Student: How does a nanobody grip a mostly helical surface where greasy side chains lie beside charged ones? The target is HNS binding protein.

Target sequence: MAKTLKCDVNFGLTIVVNSESEKGLEAARDLARVALKHNPDEAKGEQKFLLEAFASERTTEQLLELIIRKGVRELVREELERELNNDETSTTVGNIKVTFEAREESVPADPDAYLQREV

Starting nanobody: QVQLQESGGGLVQAGGSLRLSCTTSGFTIGFRRDSWFRQAPGEEREFVGEISGFSGNPRYADSVKGRFTISRDNAKNTFYLQMNSLKTEDTAVYYCARSRVSSRSDLPEDYDPWGQGTQVTVSS

Modelled complex:
């Protein structure tokens, strides 16, 4: 007699993006803006959506969140389906929810605030 | 819609070096990867190496590790295959391709689109 098990999986990720990777992302955004300015209807489908996202008024952080959400959801589904499906085991992967911690500008900038903490 | 175009192929002596370029017309989605494959006459396409679209981490087939290097220049929408210490066995048509999956894959069916290929011939 077959057994059916249902579980929820939750885990956190800390992803550090260094300044060199940020520079590469910003260069790609510049290419997207040029492409939309000169050839606005050349791209279609997902490429058009991505081109517009890169060229948009999103912050670097917001663009990274879009890229990471898409990548994590796709990668996790693919790896789980690969590992947990075979002739003896059938696994359905539900919705993969990716949320980011809200970040606000923490304190209106006082350029010397960090010095006061150190002194 | 996304187009890939290889360049830089040619004739080179064994022990020599050659750099291939792949220029793309679009962006990598999420964690999808850009890779190099090669095909000798009468053979199946063989995975050579890849570069992650997000992290930039490269991965190589065992047959080319230590001799080939993959890199990317996002400002030019181009990635490269630097081939050093070339052997006659490296003679093939080299293709660049973009994965349609985020997972690592050596399988040609996980890649779309493909470039048209560039011939590399290594003479002894």
């Amino acid at each position: 007699m077959a057994k059916t098990l249902k579980c929820d999986v939750n885990f956190g990720l800390t992803i550090v993006v260094n300044s060199e990777s940020e520079k590469g992302l910003e260069a790609a955004r510049d290419l997207a803006r040029v492409a939309l300015k000169h050839n606005p209807d050349e791209a279609k489908g997902e490429q058009k959506f991505l081109l517009e996202a890169f060229a948009s008024e999103r912050t670097t952080e917001q663009l990274l969140e879009l890229i990471i959400r898409k990548g994590v959801r796709e990668l996790v589904r693919e790896e789980l389906e690969r590992e947990l499906n075979n002739d003896e085991t059938s696994t359905t992967v539900g919705n993969i929810k990716v949320t980011f911690e809200a970040r606000e500008e923490s304190v209106p900038a006082d350029p010397d605030a960090y010095l006061q903490r150190e002194v | 819609q996304v187009q890939l175009q290889e360049s830089g192929g040619g004739l080179v002596q064994a022990g020599g070096s050659l750099r291939l370029s792949c220029t793309t017309s679009g962006f990598t989605i999420g964690f999808r990867r850009d890779s190099w494959f090669r095909q000798a006459p009468g053979e199946e396409r063989e995975f050579v190496g890849e570069i992650s679209g997000f992290s930039g981490n490269p991965r190589y087939a065992d047959s080319v590790k230590g001799r080939f290097t993959i890199s990317r220049d996002n400002a030019k929408n181009t990635f490269y295959l630097q081939m050093n210490s070339l052997k006659t066995e490296d003679t093939a048509v080299y293709y660049c391709a973009r994965s349609r999956v985020s997972s690592r894959s050596d399988l040609p069916e996980d890649y779309d689109p493909w470039g048209q290929g560039t011939q590399v011939t290594v003479s002894s």

Tutor: It has to bury the greasy groups without stranding the charges. All structures and binding outcomes here are computed, not measured. Numbering is sequential along each chain, not by antibody convention. Changed residues are the binder's, and the residues they touch are the target's. Each variant is compared with the baseline, the best design so far.

Student: In CDR1, F31 rests on I68, G71, V72 and L75, while R32 pairs with E74 near K70. Is F31→L + R32→Y a weaker or stronger partner?

Tutor: Much weaker, it appears, with no reliable pose predicted. Losing either the ring or the charge could explain that.

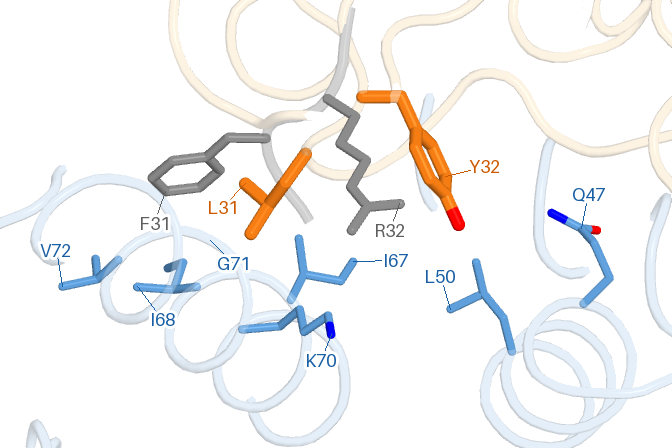
F31→L + R32→Y overlaid on the earlier pose near target I68, K70 and V72, with old side chains gray, new ones orange and target residues blue. The close-ups each come from a single predicted structure, whose polar contacts are dashed; only those that persist from model to model count as bonds in the text.

Student: G30 grazes I67, K70 and G71. Is G30→A worth pursuing?

Tutor: No, predicted binding is far worse, and placement is uncertain. Perhaps a methyl crowds the helix, or the loop needs glycine's backbone freedom.

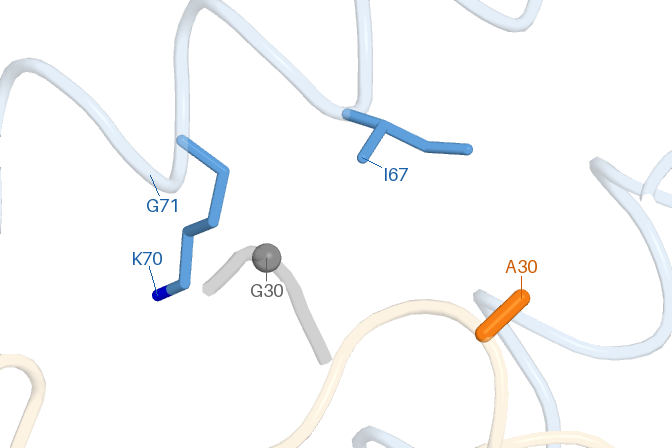
G30→A overlaid on the earlier pose beside target I67, K70 and G71.

Student: F27 touches A28, L31, A32, L50, L51 and F54, with a backbone hydrogen bond to Q47. I29 touches E46, L50 and K70. Would F27→I + I29→F loosen the hold?

Tutor: No, the modelled hold tightens greatly, and this becomes the baseline. I27 keeps Q47, L50, L51 and F54, while F29 reaches L25, F54, L64 and I67. Elsewhere, binder F54 gains I15 and V101 gains E78, though contacts with target G24, L31 and L75 go. Burying the new ring among hydrophobic residues probably helps, but the changes arrive together.

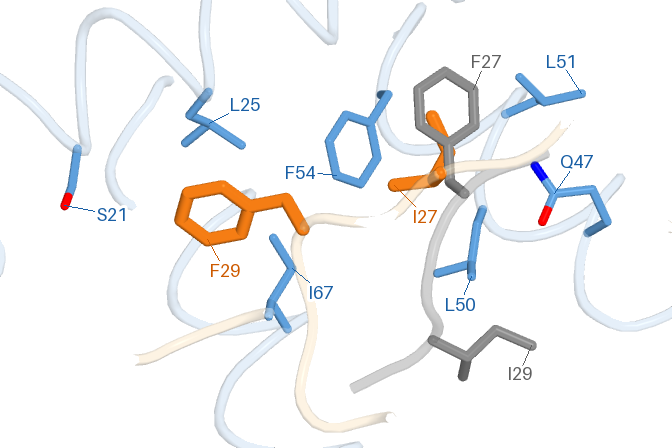
F27→I + I29→F among target L25, L50, L51, F54 and I67.

Student: I27 lies on L50, L51 and F54. In CDR3, S102 hydrogen-bonds to E74 and E78 and touches L75. Could I27→F + S102→L boost binding?

Tutor: No, predicted binding drops sharply. No dependable pose emerges, so added bulk and the lost hydroxyl both remain suspects.

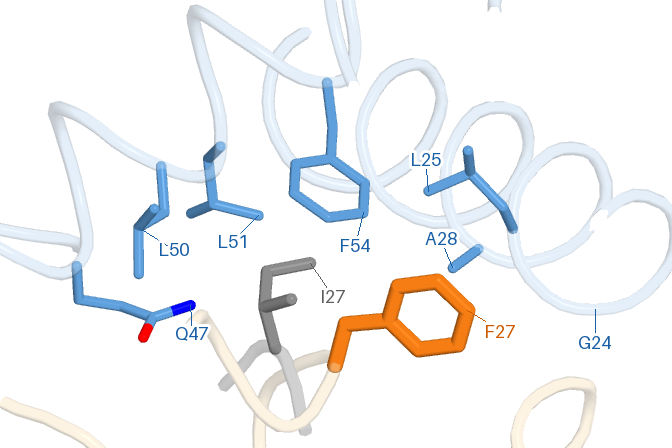
I27→F overlaid on the earlier pose near target L50, L51 and F54.

Student: F31 covers I68, G71 and V72, and S102 bonds to E74 and E78. Is F31→L + S102→D bad news?

Tutor: Yes, predicted binding suffers badly, with no settled pose. Aspartate may repel the glutamates, and leucine may cover the helix less well.

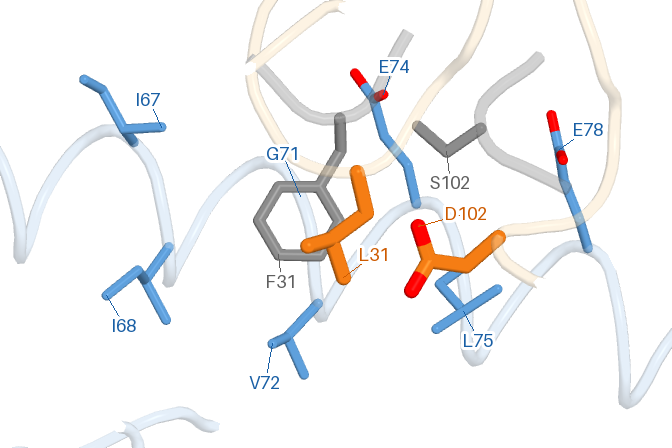
F31→L + S102→D beside target I68, V72, E74 and E78.

Student: L107, in CDR3, has no lasting target contact. Does L107→P make a weaker or stronger partner?

Tutor: Stronger, by prediction, so it joins the baseline. P107 makes no lasting contact either, though framework V2 gains A43 and A75 gains G24. Proline might steady the loop, but its own contacts offer no explanation.

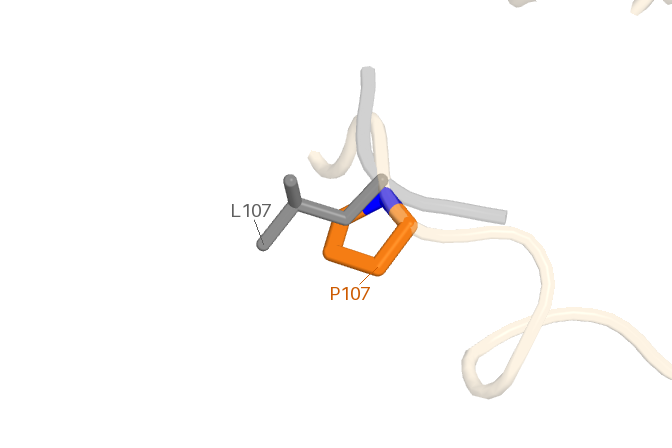
L107→P, with no target residue close enough to draw.

Student: S103, in CDR3, hydrogen-bonds to E78 and R82 and touches E79. Is S103→Y worth pursuing?

Tutor: No, it is expected to bind far worse. Tyrosine touches the same residues without the hydrogen bonds, and contacts made by binder V2, A75 and V101 drop away. Packing apparently cannot replace serine's polar fit.

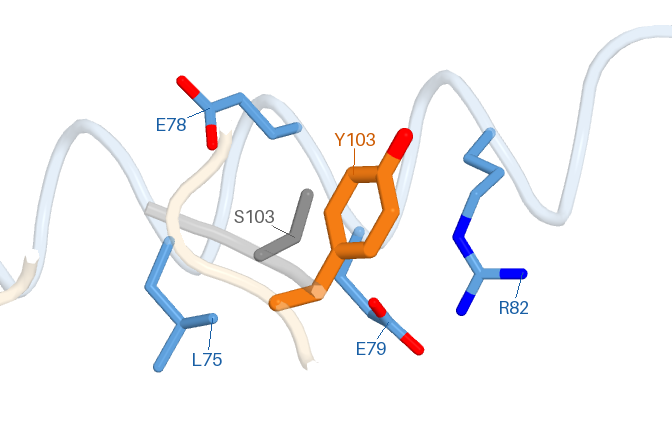
S103→Y beside target E78, E79 and R82.

Student: R32 now forms salt bridges with E46 and E74, still near K70. Would R32→Y alone loosen the hold?

Tutor: Yes, the predicted hold loosens greatly, leaving no clear pose. Arginine's attraction to the glutamates probably outweighs its repulsion from the lysine.

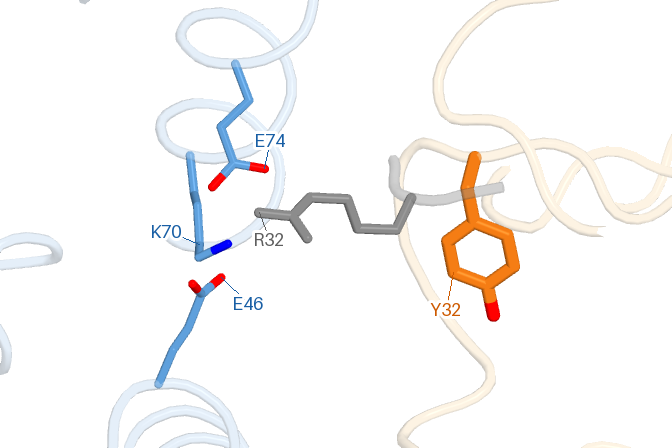
R32→Y near target E46, K70 and E74.

Student: In CDR1, G26 only brushes Q47, and G30 brushes I67. Could G26→T + G30→F boost binding?

Tutor: No, computed binding falls steeply, without a trustworthy pose. Slight contact need not mean spare room, since these glycines may let the loop bend.

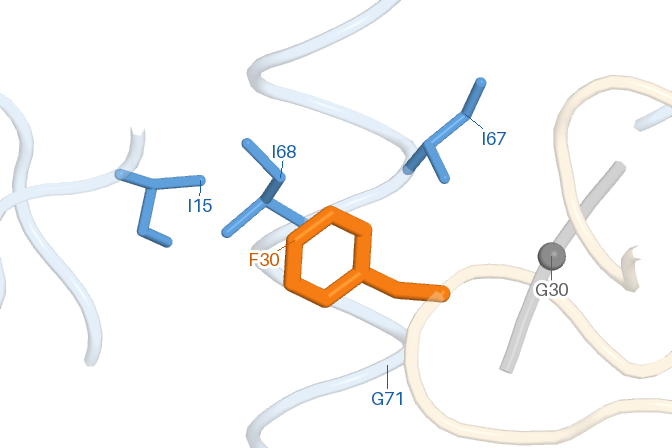
G30→F near target I15, I67, I68 and G71.

Student: Is S103→E bad news, given serine's bonds to E78 and R82?

Tutor: Yes, predicted binding suffers heavily, and the pose is unresolved. A longer, negative side chain probably sits poorly beside target E78 and E79.

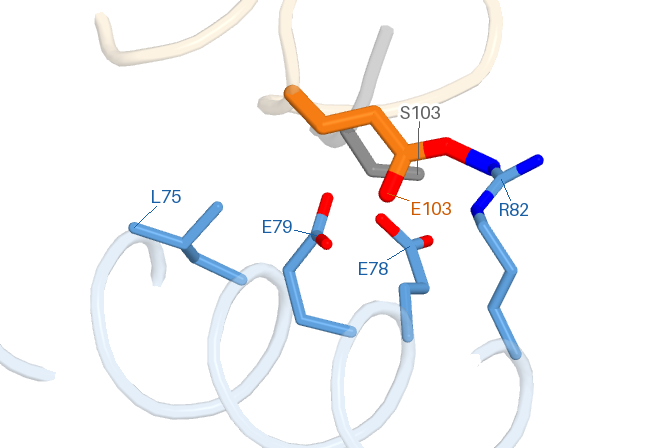
S103→E beside target E78, E79 and R82.

Student: With G30 skimming I67 and S103 bonded to E78 and R82, is G30→P + S103→N weaker or stronger?

Tutor: Far weaker, it appears, with no firm placement predicted. Proline could distort CDR1, or asparagine could be too large for serine's niche.

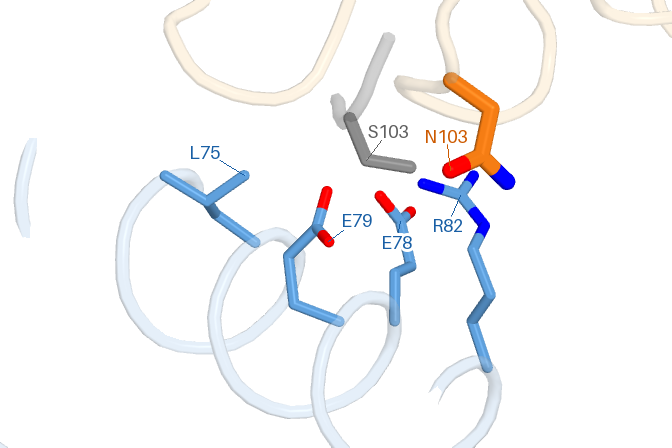
S103→N overlaid on the earlier pose near target E78, E79 and R82.

Student: G26 scarcely reaches Q47. Is G26→S worth pursuing?

Tutor: No, modelled binding is far worse, although serine gains a hydrogen bond to Q47. Binder I27 trades L50 and L51 for A28, while F29 picks up L50 and F31 regains L75. The loop seems to shift, costing more than the new bond repays.

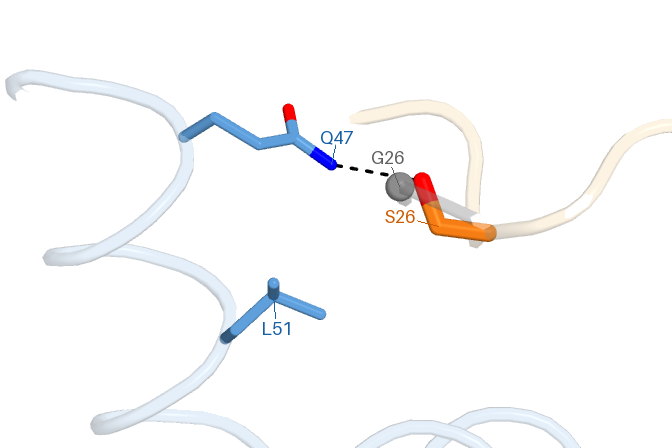
G26→S beside target Q47 and L51.

Student: In CDR3, R98 grazes Q47, and the backbone of R104 bonds to R82. Would R98→P + R104→K loosen the hold?

Tutor: Yes, the predicted loss is large, and no pose is convincing. Proline may disturb the loop's base, but neither change is seen alone.

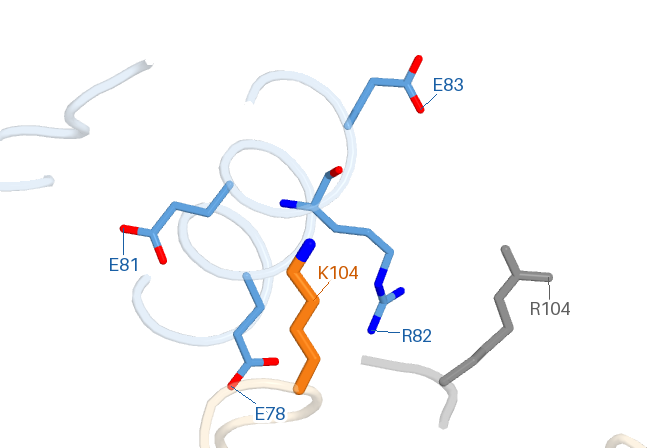
R104→K overlaid on the earlier pose near target E78, E81, R82 and E83.

Student: F29 nestles among S21, L25, F54, L64 and I67, and G30 brushes I67. Could F29→Y + G30→R boost binding?

Tutor: No, it is expected to cut binding severely. With no reliable pose, a buried hydroxyl and a crowded arginine are only possibilities.

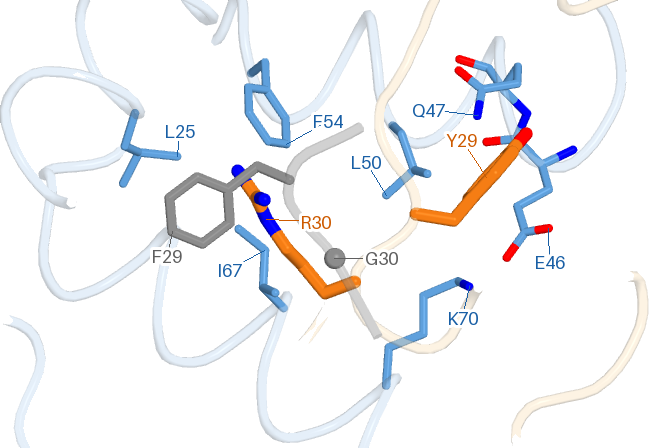
F29→Y + G30→R overlaid on the earlier pose near target L25, F54, I67 and K70.

Student: F29 fills that same pocket, and V101 in CDR3 leans on E78. Is F29→A + V101→A bad news?

Tutor: Yes, predicted binding suffers greatly, and the binder sits differently. The backbone of A29 bonds to K70, while A101 touches E74 and L75 and bonds through its backbone to E78. Removing the ring plausibly removes an anchor, though losing valine may contribute.

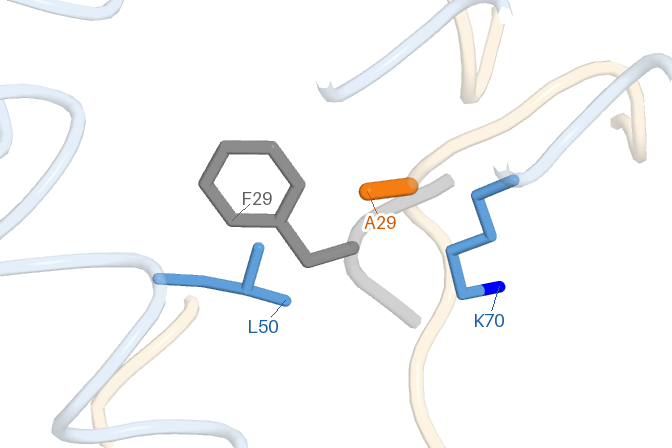
F29→A near target L50 and K70, with the old binder overlaid on the new pose.

Student: G30 grazes I67, and R32 pairs with E46 and E74. Is G30→M + R32→L weaker or stronger?

Tutor: Much weaker, the prediction suggests, with no definite pose. That fits the losses seen when either residue is replaced alone.

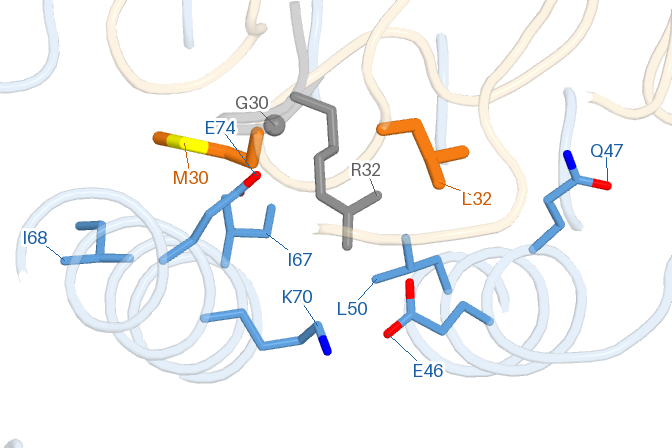
G30→M + R32→L near target E46, I67, K70 and E74.

Student: I27 rests on L50, L51 and F54, while P58 in CDR2 has no persistent contact. Is I27→F + P58→A worth pursuing?

Tutor: No, computed binding is far worse. F27 returns to A28, L31 and A32, while F29 leaves L25 and F54 for E46, F49 and L50. The rings may compete for room, although an effect of losing proline cannot be excluded.

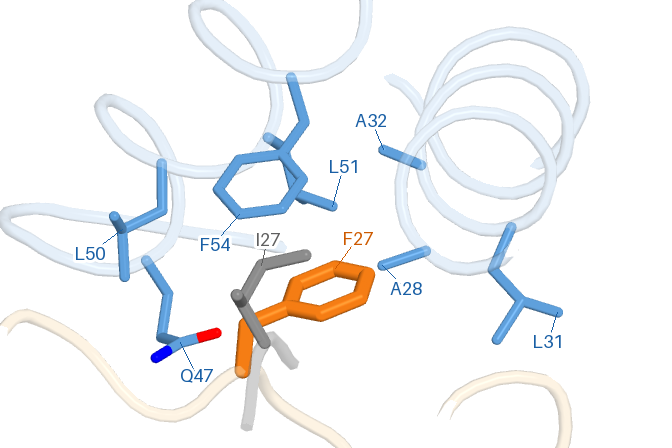
I27→F among target A28, L31, A32 and L51.

Student: F31 lies against I67, I68, G71 and V72, and S103 bonds to E78 and R82. Would F31→L + S103→K loosen the hold?

Tutor: Yes, the modelled hold loosens drastically, and placement is doubtful. Lysine may be too long despite the nearby glutamates, or the missing ring may be responsible.

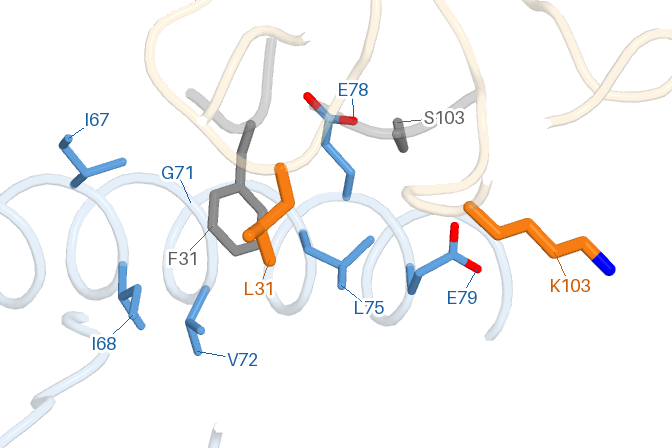
F31→L + S103→K near target I68, V72, E78 and E79.

Student: Which design comes out best?

Tutor: The one carrying F27→I + I29→F + L107→P, predicted to bind far better than the start, with a confidently modelled interface.

Its sequence: QVQLQESGGGLVQAGGSLRLSCTTSGITFGFRRDSWFRQAPGEEREFVGEISGFSGNPRYADSVKGRFTISRDNAKNTFYLQMNSLKTEDTAVYYCARSRVSSRSDPPEDYDPWGQGTQVTVSS

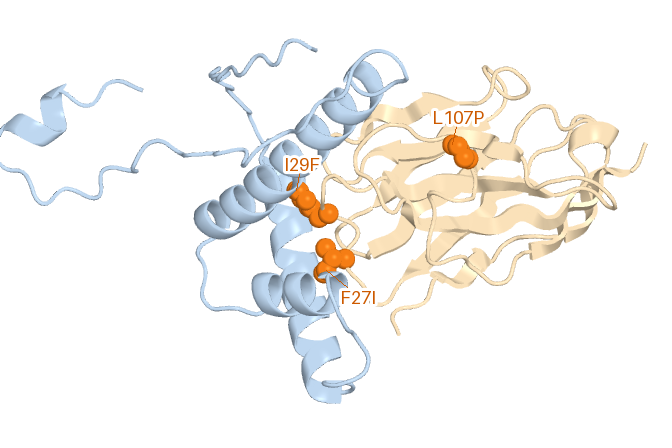
The final complex, with the target pale blue, the binder pale orange and side chains differing from the start as orange spheres.

Student: What does this target want from a binder?

Tutor: The predictions favor a hydrophobic CDR1: isoleucine at 27 against target L50, L51 and F54, and phenylalanine at 29 reaching L25 and L64. Binder F31 and F54 add rings around target I67 and I68, though neither is tested alone. On the polar side, they favor arginine at 32 between target E46 and E74, and small hydrogen-bonding serines at 102 and 103 along target E74, E78 and R82, with firmer evidence for 103. Proline at 107 appears to help indirectly.

They disfavor replacing the binder's glycines at 26 and 30, removing the charge at 32, and putting bulky or acidic residues at 103. A ring at 27 alongside the one at 29 also looks best avoided.